# Fitting a nanobody to a charged helical surface on a DUF1330 protein

How do you bind a surface where acidic side chains and an arginine sit right beside hydrophobic patches? Covering the patches pays only if the neighboring charges find partners or keep their water. That is the problem posed by this mostly helical site on a DUF1330 domain-containing protein from Stappiaceae. All structures and binding effects here are computed, and none has been measured.

Target sequence: MKKGYIVARVQIHDPEGFKTYLDIGLPSLDRFGGRSLVLGGQYTTFEGQERERHVVIEFDSYQTALDCYNSPEYQAAAEIRKRYAETDLVVVEGT

Starting nanobody (VHH): EVKLVESGGGLVQPGGSLRLSCAASGSLSNLLPVGWYRQTPGKQRDLVADILLAGSTMYGDSVKGRFTISRDNTKNTVYLQMNSLKPEDTAVYYCYGIDRSGNRYWGQGTQVTVSS

Predicted starting complex, target first:
Amino acid sequence: MKKGYIVARVQIHDPEGFKTYLDIGLPSLDRFGGRSLVLGGQYTTFEGQERERHVVIEFDSYQTALDCYNSPEYQAAAEIRKRYAETDLVVVEGT
Amino acid sequence: EVKLVESGGGLVQPGGSLRLSCAASGSLSNLLPVGWYRQTPGKQRDLVADILLAGSTMYGDSVKGRFTISRDNTKNTVYLQMNSLKPEDTAVYYCYGIDRSGNRYWGQGTQVTVSS
């Protein structure tokens, strides 16, 4: 079965705000079986706007990743993230 | 479970001030963000302000510089000081909070009316 992914690039404007997002949001990722493949690792930006943090979370399917993102619990966390960080985020199916 | 109760609303003239209070029935420190939304009839609730557990704040563009949010976790109370009030600030103001599990809590609302 093809996996699903949350892929994000983040610029943190307020570290407390981003921590608050993680404190509320990480349990919802765990509930949907999310696995962190990339979580703020070393990076080199060759093209596009610089971001300070890169994230790839793997789920058992594209629909599972969507259900996680759209869940009330994750959306409560995402509301905080959007206030205190700039994020380019996509849910995408793998091969 | 947390119960939120707003107070301090009322009628005020343009340019006036009001202070809203929101009392939490449980420990306010169990709510990571707390703050205020407002709503006019037929519209979505808009963020007015929030404040995080360690004190970071966010304000809506239309109130920035005029409103100040604060939280007193020992009194389990959130405050919104509203200065330089304008007719467009007329709305029902709702206290809100979000706990660590992502549950959102709302108060019943308090009416603020800015009119001559």

Numbering is sequential along each chain, with no antibody scheme applied. In the starting model, the binder's CDR1 rests on target Thr20, Ile24 and Ile80. CDR2 runs from Asp14 and Glu16 to Arg83 and Tyr84, while CDR3 and the framework meet Ala76, Glu79 and Arg83. Every substitution is in the binder, and each trial is built on and compared with the running best, initially the starting design.

## 1. I98P

I98P is predicted to diminish binding sharply. The binder's Ile98, in CDR3, lies against target Ala76, whereas the proline variant cannot be placed reliably. Proline removes a backbone NH and restricts the chain, so it may distort the base of the loop.

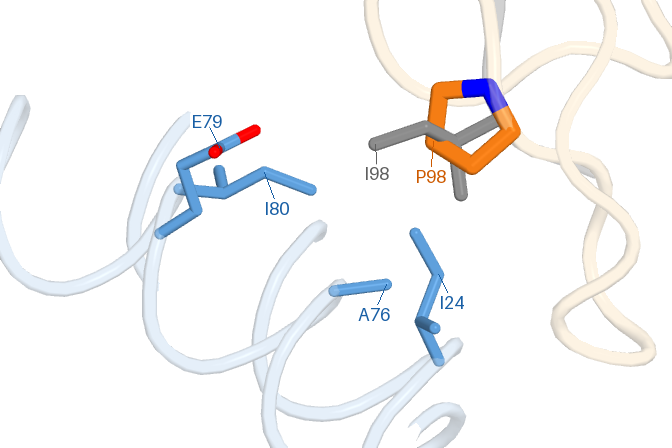
I98P laid onto the earlier pose near target Ala76 and Ile80, with the old side chain gray, the new one orange and target residues blue. The close-ups each come from a single predicted structure, whose polar contacts are dashed; the discussion ignores those that don't recur across predictions.

## 2. L52R + S56Q

L52R + S56Q is predicted to be strongly deleterious, and no dependable complex emerges. In CDR2, Leu52 covers target Glu16, Thr20 and Tyr84, while Ser56 hydrogen-bonds to Asp14 and Glu16. Longer polar side chains may not fit here despite the nearby acids, though either could be responsible.

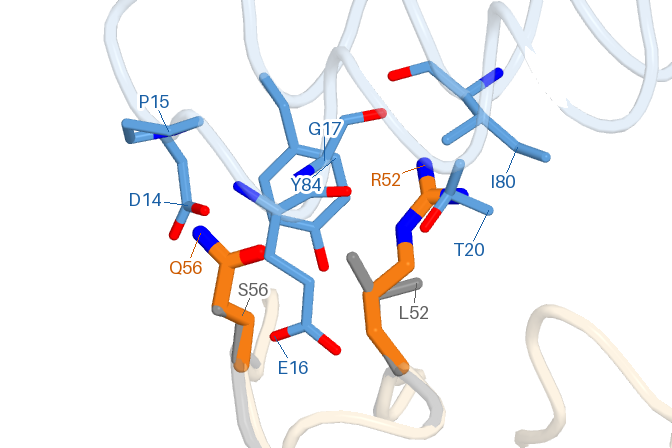
L52R + S56Q laid onto the earlier pose near target Asp14, Glu16, Thr20 and Tyr84.

## 3. A54G + M58F

A54G + M58F is predicted to boost binding and becomes the running best. In CDR2, Gly54 keeps alanine's backbone hydrogen bond to target Glu16, although the one from binder Leu53 disappears. Phe58, like methionine, lies against target Arg83 and Tyr84. An aromatic ring plausibly suits those flat groups, and glycine may relax the turn, but their contributions cannot be separated.

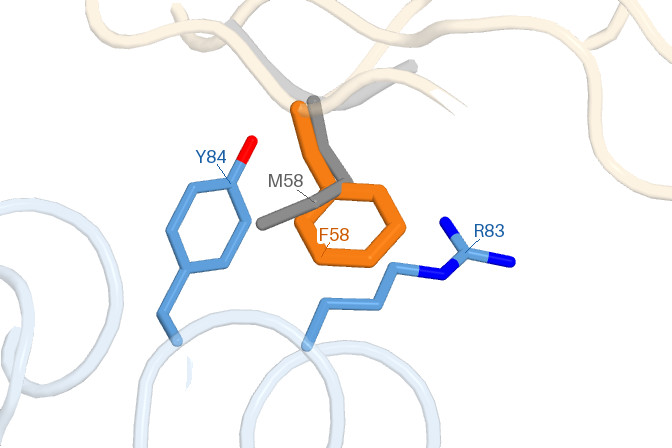
M58F beside target Arg83 and Tyr84.

## 4. I98F + R104E

I98F + R104E is predicted to be deleterious. Phe98 extends its reach from target Ala76 to Ile80, but Glu104, also in CDR3, loses arginine's salt bridge to Glu79 and only grazes Ala76. Binder Tyr37 loses its hydrogen bond to Glu79 too. Placing one acid near another is a likely cost, though the phenylalanine may contribute.

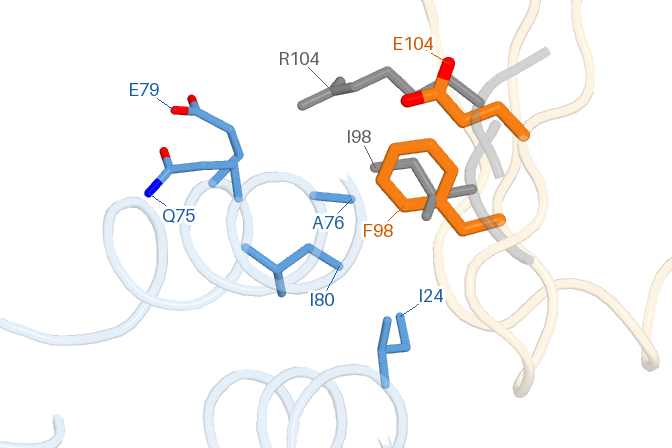
I98F + R104E near target Ala76, Glu79 and Ile80.

## 5. S56D + F58Q + Y96N

S56D + F58Q + Y96N is predicted to diminish binding severely, leaving the binding mode uncertain. Aspartate replaces a serine that bonds to two target acids, which invites repulsion. The other substitutions remove the Phe58 ring from target Arg83 and Tyr84 and shorten CDR3's Tyr96, a hydrogen-bond partner of Arg83. Any of these could matter.

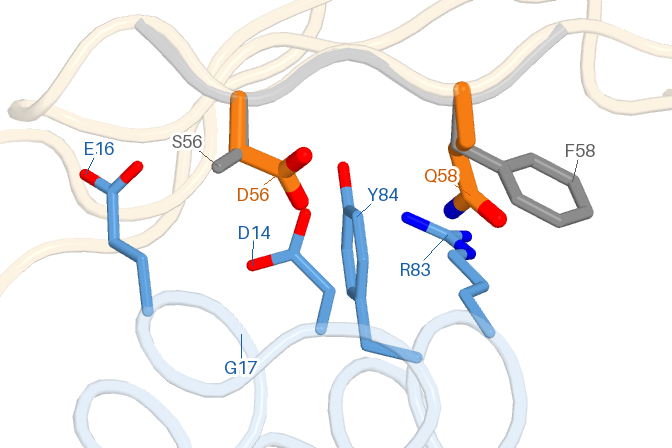
S56D + F58Q laid onto the earlier pose near target Asp14, Glu16, Arg83 and Tyr84.

## 6. L52S

L52S alone is predicted to be highly deleterious, with no trustworthy placement on the target. Serine is probably too small and polar to replace leucine's nonpolar cover over target Glu16, Thr20 and Tyr84.

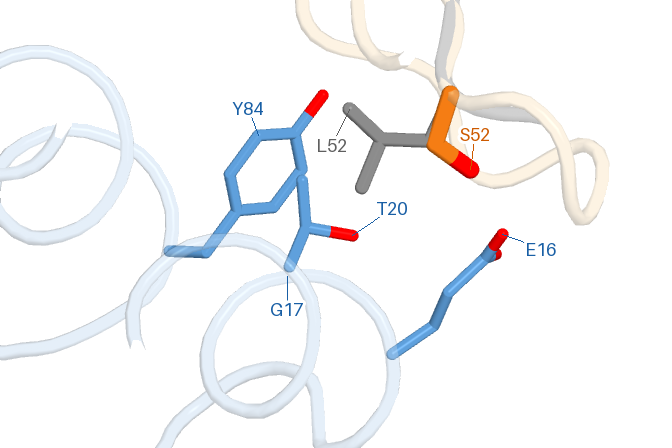
L52S laid onto the earlier pose near target Glu16, Thr20 and Tyr84.

## 7. S56H

For S56H, the prediction is sharply diminished binding and an unresolved complex. Histidine can donate hydrogen bonds, but its ring likely cannot do so from the small space serine occupies beside target Asp14 and Glu16.

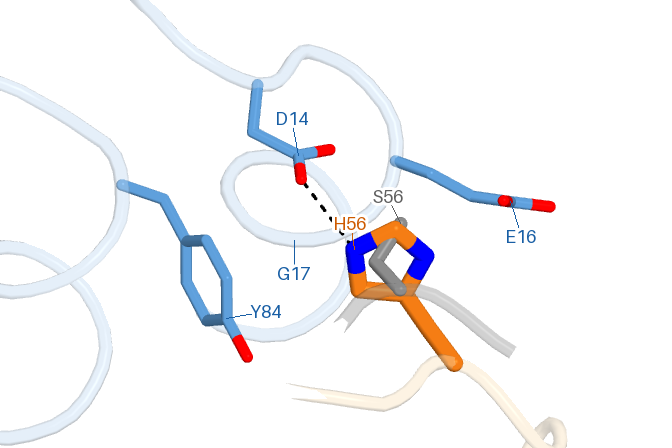
S56H near target Asp14, Glu16 and Tyr84.

## 8. G54S

G54S is predicted to be strongly deleterious. Serine touches target Glu16 but loses glycine's backbone hydrogen bond to it, and binder Leu52 and Ser56 lose contacts with that glutamate as well. Alanine keeps the bond in the starting design, so the added hydroxyl seems to be what unsettles the turn.

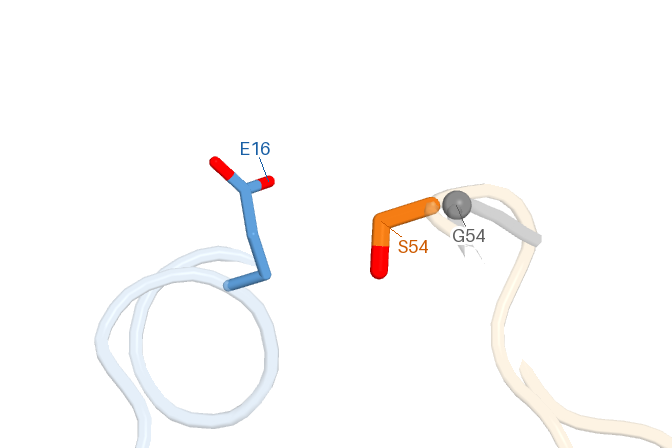
G54S beside target Glu16.

## 9. R104W

R104W is predicted to be beneficial and is carried forward. Tryptophan lies across target Ala76 and Glu79, giving up arginine's salt bridge and the hydrogen bond from binder Tyr37 to Glu79. Exposed salt bridges often contribute little, and a broad ring covering alanine and the glutamate's methylenes may be worth more. Loss of the bridge alone is therefore an unlikely explanation for trial 4.

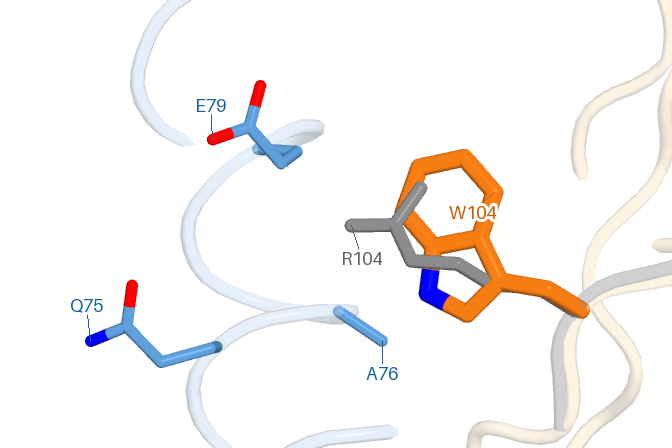
R104W beside target Ala76 and Glu79.

## 10. D50M + L52Y + G54M

D50M + L52Y + G54M is predicted to diminish binding drastically, and the model settles on no reliable arrangement. Methionine cannot reproduce the salt bridge from binder Asp50 to target Arg83 or its hydrogen bond to Tyr84. The other two substitutions add bulk near Glu16, so all three CDR2 changes are suspects.

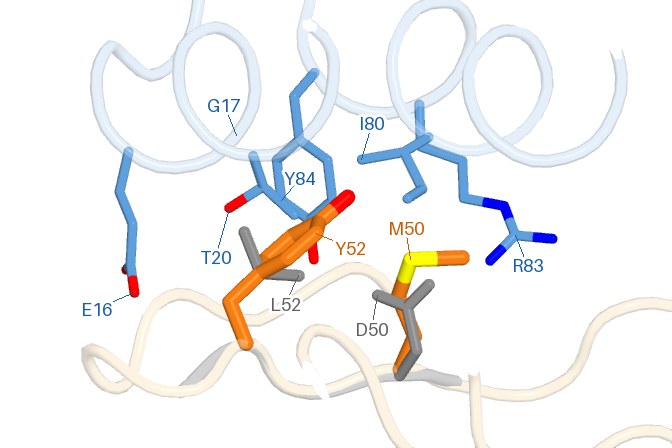
L52Y + D50M laid onto the earlier pose near target Glu16, Thr20, Arg83 and Tyr84.

## 11. P33S + V34A + R100S

P33S + V34A + R100S is predicted to boost binding, giving a new running best. In CDR1, Ser33 keeps proline's contact with target Ile80, and position 34 makes no steady target contact either way. In CDR3, Ser100 gives up arginine's salt bridge to Asp23 and merely brushes Asp23 and Ile24, while Ile98 gains contact with Ile80. Smaller residues may let the loops settle, but the contacts do not clearly explain the gain.

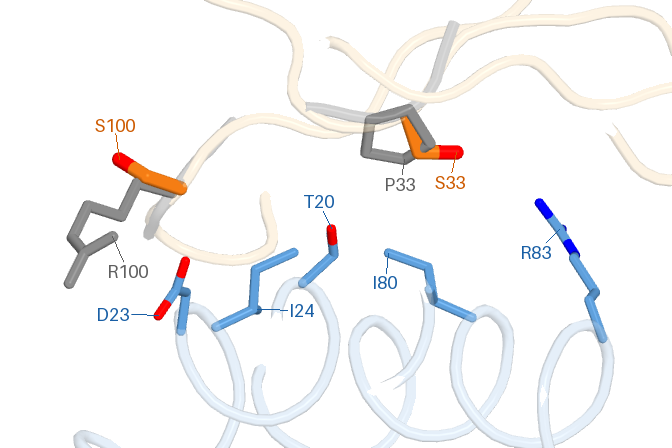
P33S + R100S near target Asp23, Ile24 and Ile80.

## 12. L32W + F58W

L32W + F58W is predicted to be very deleterious. In CDR1, Leu32 touches target Thr20 and Ile24; tryptophan leaves Thr20 and spreads over Tyr21, Ile24, Gly25, Ala77 and Ile80. Trp58 stays on Arg83 and Tyr84. Meanwhile, binder Leu52 and Ser56 gain contacts with target Gly17, and Gly54 and Ser56 lose their backbone bonds to Glu16. The added bulk apparently shifts CDR2, which the wider contact does not repay.

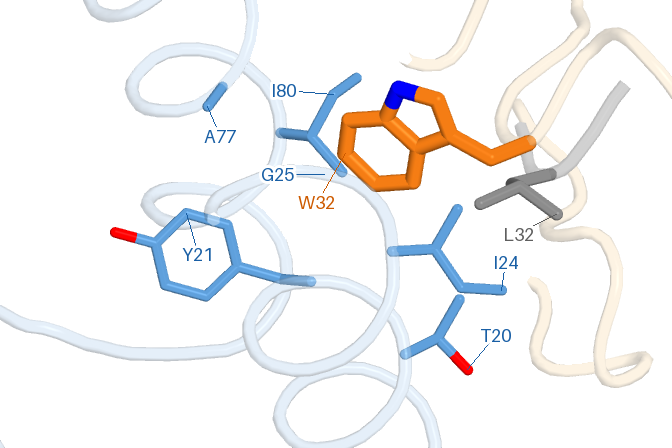
L32W among target Thr20, Tyr21, Ile24, Ala77 and Ile80.

## 13. S56L

Binding is predicted to diminish greatly with S56L. Leucine touches target Asp14, Glu16 and Tyr84 but makes none of serine's hydrogen bonds. The bonds from binder Asp50 to Tyr84 and Gly54 to Glu16 also vanish. A nonpolar group probably shields the acids from water without offering them a partner.

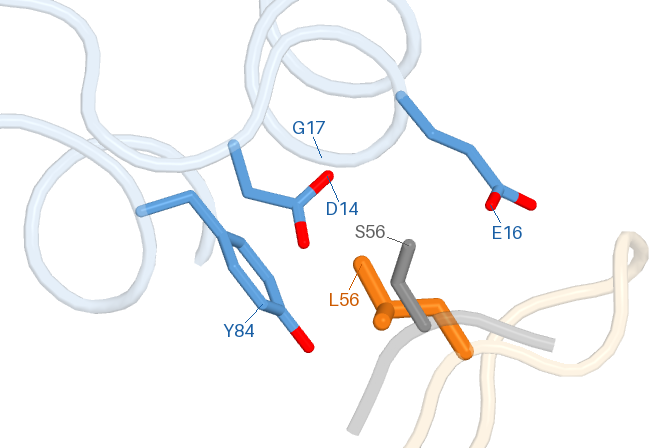
S56L near target Asp14, Glu16 and Tyr84.

## 14. S56G + S101D

S56G + S101D is predicted to be severely deleterious, yielding no credible complex. Glycine removes the hydroxyl serving target Asp14 and Glu16. In CDR3, Ser101 only skims target Ile24 and Glu73, and aspartate there could repel the glutamate. Either change might account for the result.

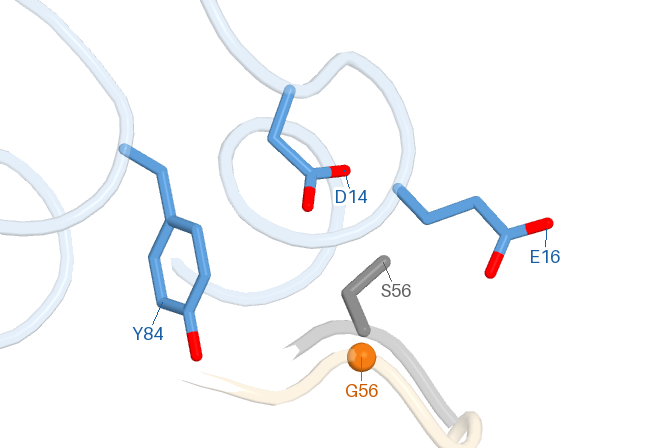
S56G near target Asp14, Glu16 and Tyr84.

## 15. F58Y

F58Y is predicted to be neutral, so the running best keeps phenylalanine. Both rings lie against target Arg83 and Tyr84, and the added hydroxyl finds no steady partner on the target.

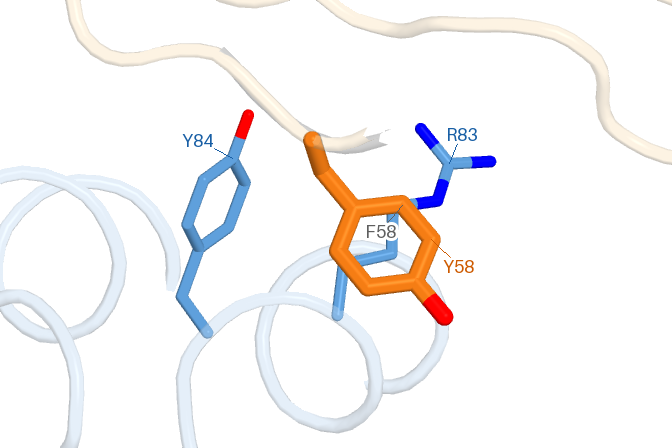
F58Y beside target Arg83 and Tyr84.

## 16. D50Y

D50Y is predicted to diminish binding steeply. The binder adopts a different pose, with Tyr50 hydrogen-bonded to the backbone of target Asn70 and touching Pro72 and Gln75. Aspartate's links to Arg83 and Tyr84 are gone, suggesting that this compact acid helps fix the binder's orientation.

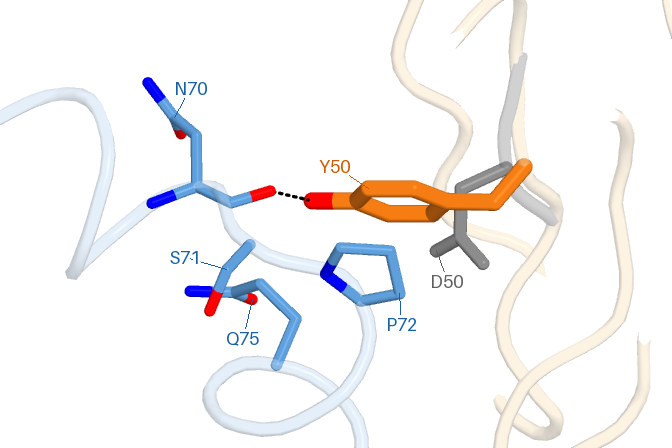
D50Y near target Asn70, Pro72 and Gln75, with the old binder laid onto the new pose.

## 17. S33V + I98D + W104Y

S33V + I98D + W104Y is predicted to be strongly deleterious, and its placement is uncertain. Binder Ser33 and Ile98 both touch target Ile80, while Trp104 covers Ala76 and Glu79. An aspartate facing a hydrophobic patch near Glu79 is a plausible problem, but the branched valine and smaller ring may share the blame.

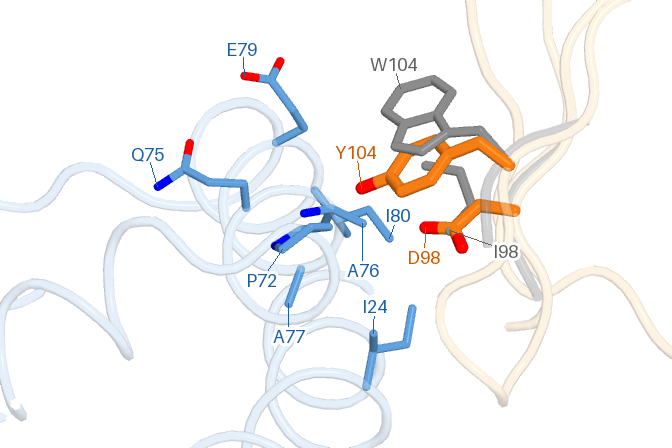
W104Y + I98D laid onto the earlier pose near target Ala76, Glu79 and Ile80.

## What this target wants from a binder

The overall best design comes from trial 11 and carries P33S + V34A + A54G + M58F + R100S + R104W. It is predicted to bind far better than the start, with a confidently modelled interface.

Final sequence: EVKLVESGGGLVQPGGSLRLSCAASGSLSNLLSAGWYRQTPGKQRDLVADILLGGSTFYGDSVKGRFTISRDNTKNTVYLQMNSLKPEDTAVYYCYGIDSSGNWYWGQGTQVTVSS

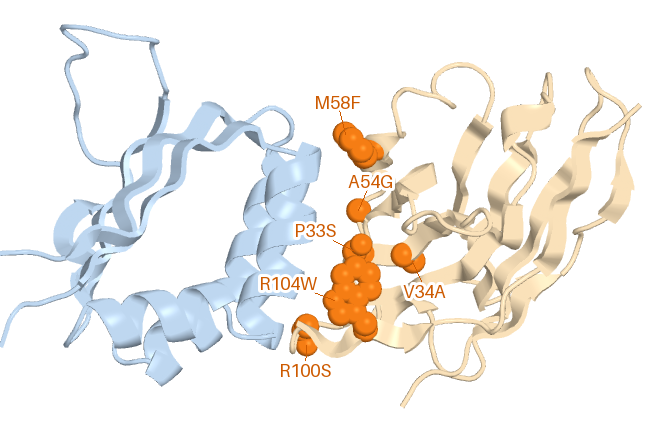
The final complex, with the target pale blue, the binder pale orange and side chains that differ from the start as orange spheres.

The predictions favor a compact, precisely matched CDR2. Binder Gly54 and Ser56 hydrogen-bond to target Glu16, with Ser56 also serving Asp14, and Leu52 supplies medium-sized nonpolar cover for Thr20 and Tyr84. Target Arg83 and Tyr84 are best met by a short acid at binder position 50 and phenylalanine or tyrosine at 58, with Tyr37, Leu47 and Tyr96 completing the surroundings of Arg83.

Elsewhere, the predictions favor covering the helices: binder Leu32 on target Thr20 and Ile24, Ser33 and Ile98 on Ile80, and Trp104 across Ala76 and Glu79. Salt bridges to Asp23 and Glu79 appear dispensable.

The models argue against serine at binder position 52 or 54, bulk at 50 or 56, and proline at 98. Designs that add acids near the target's own, or tryptophans at both 32 and 58, also fare poorly, though that evidence comes only from combined substitutions.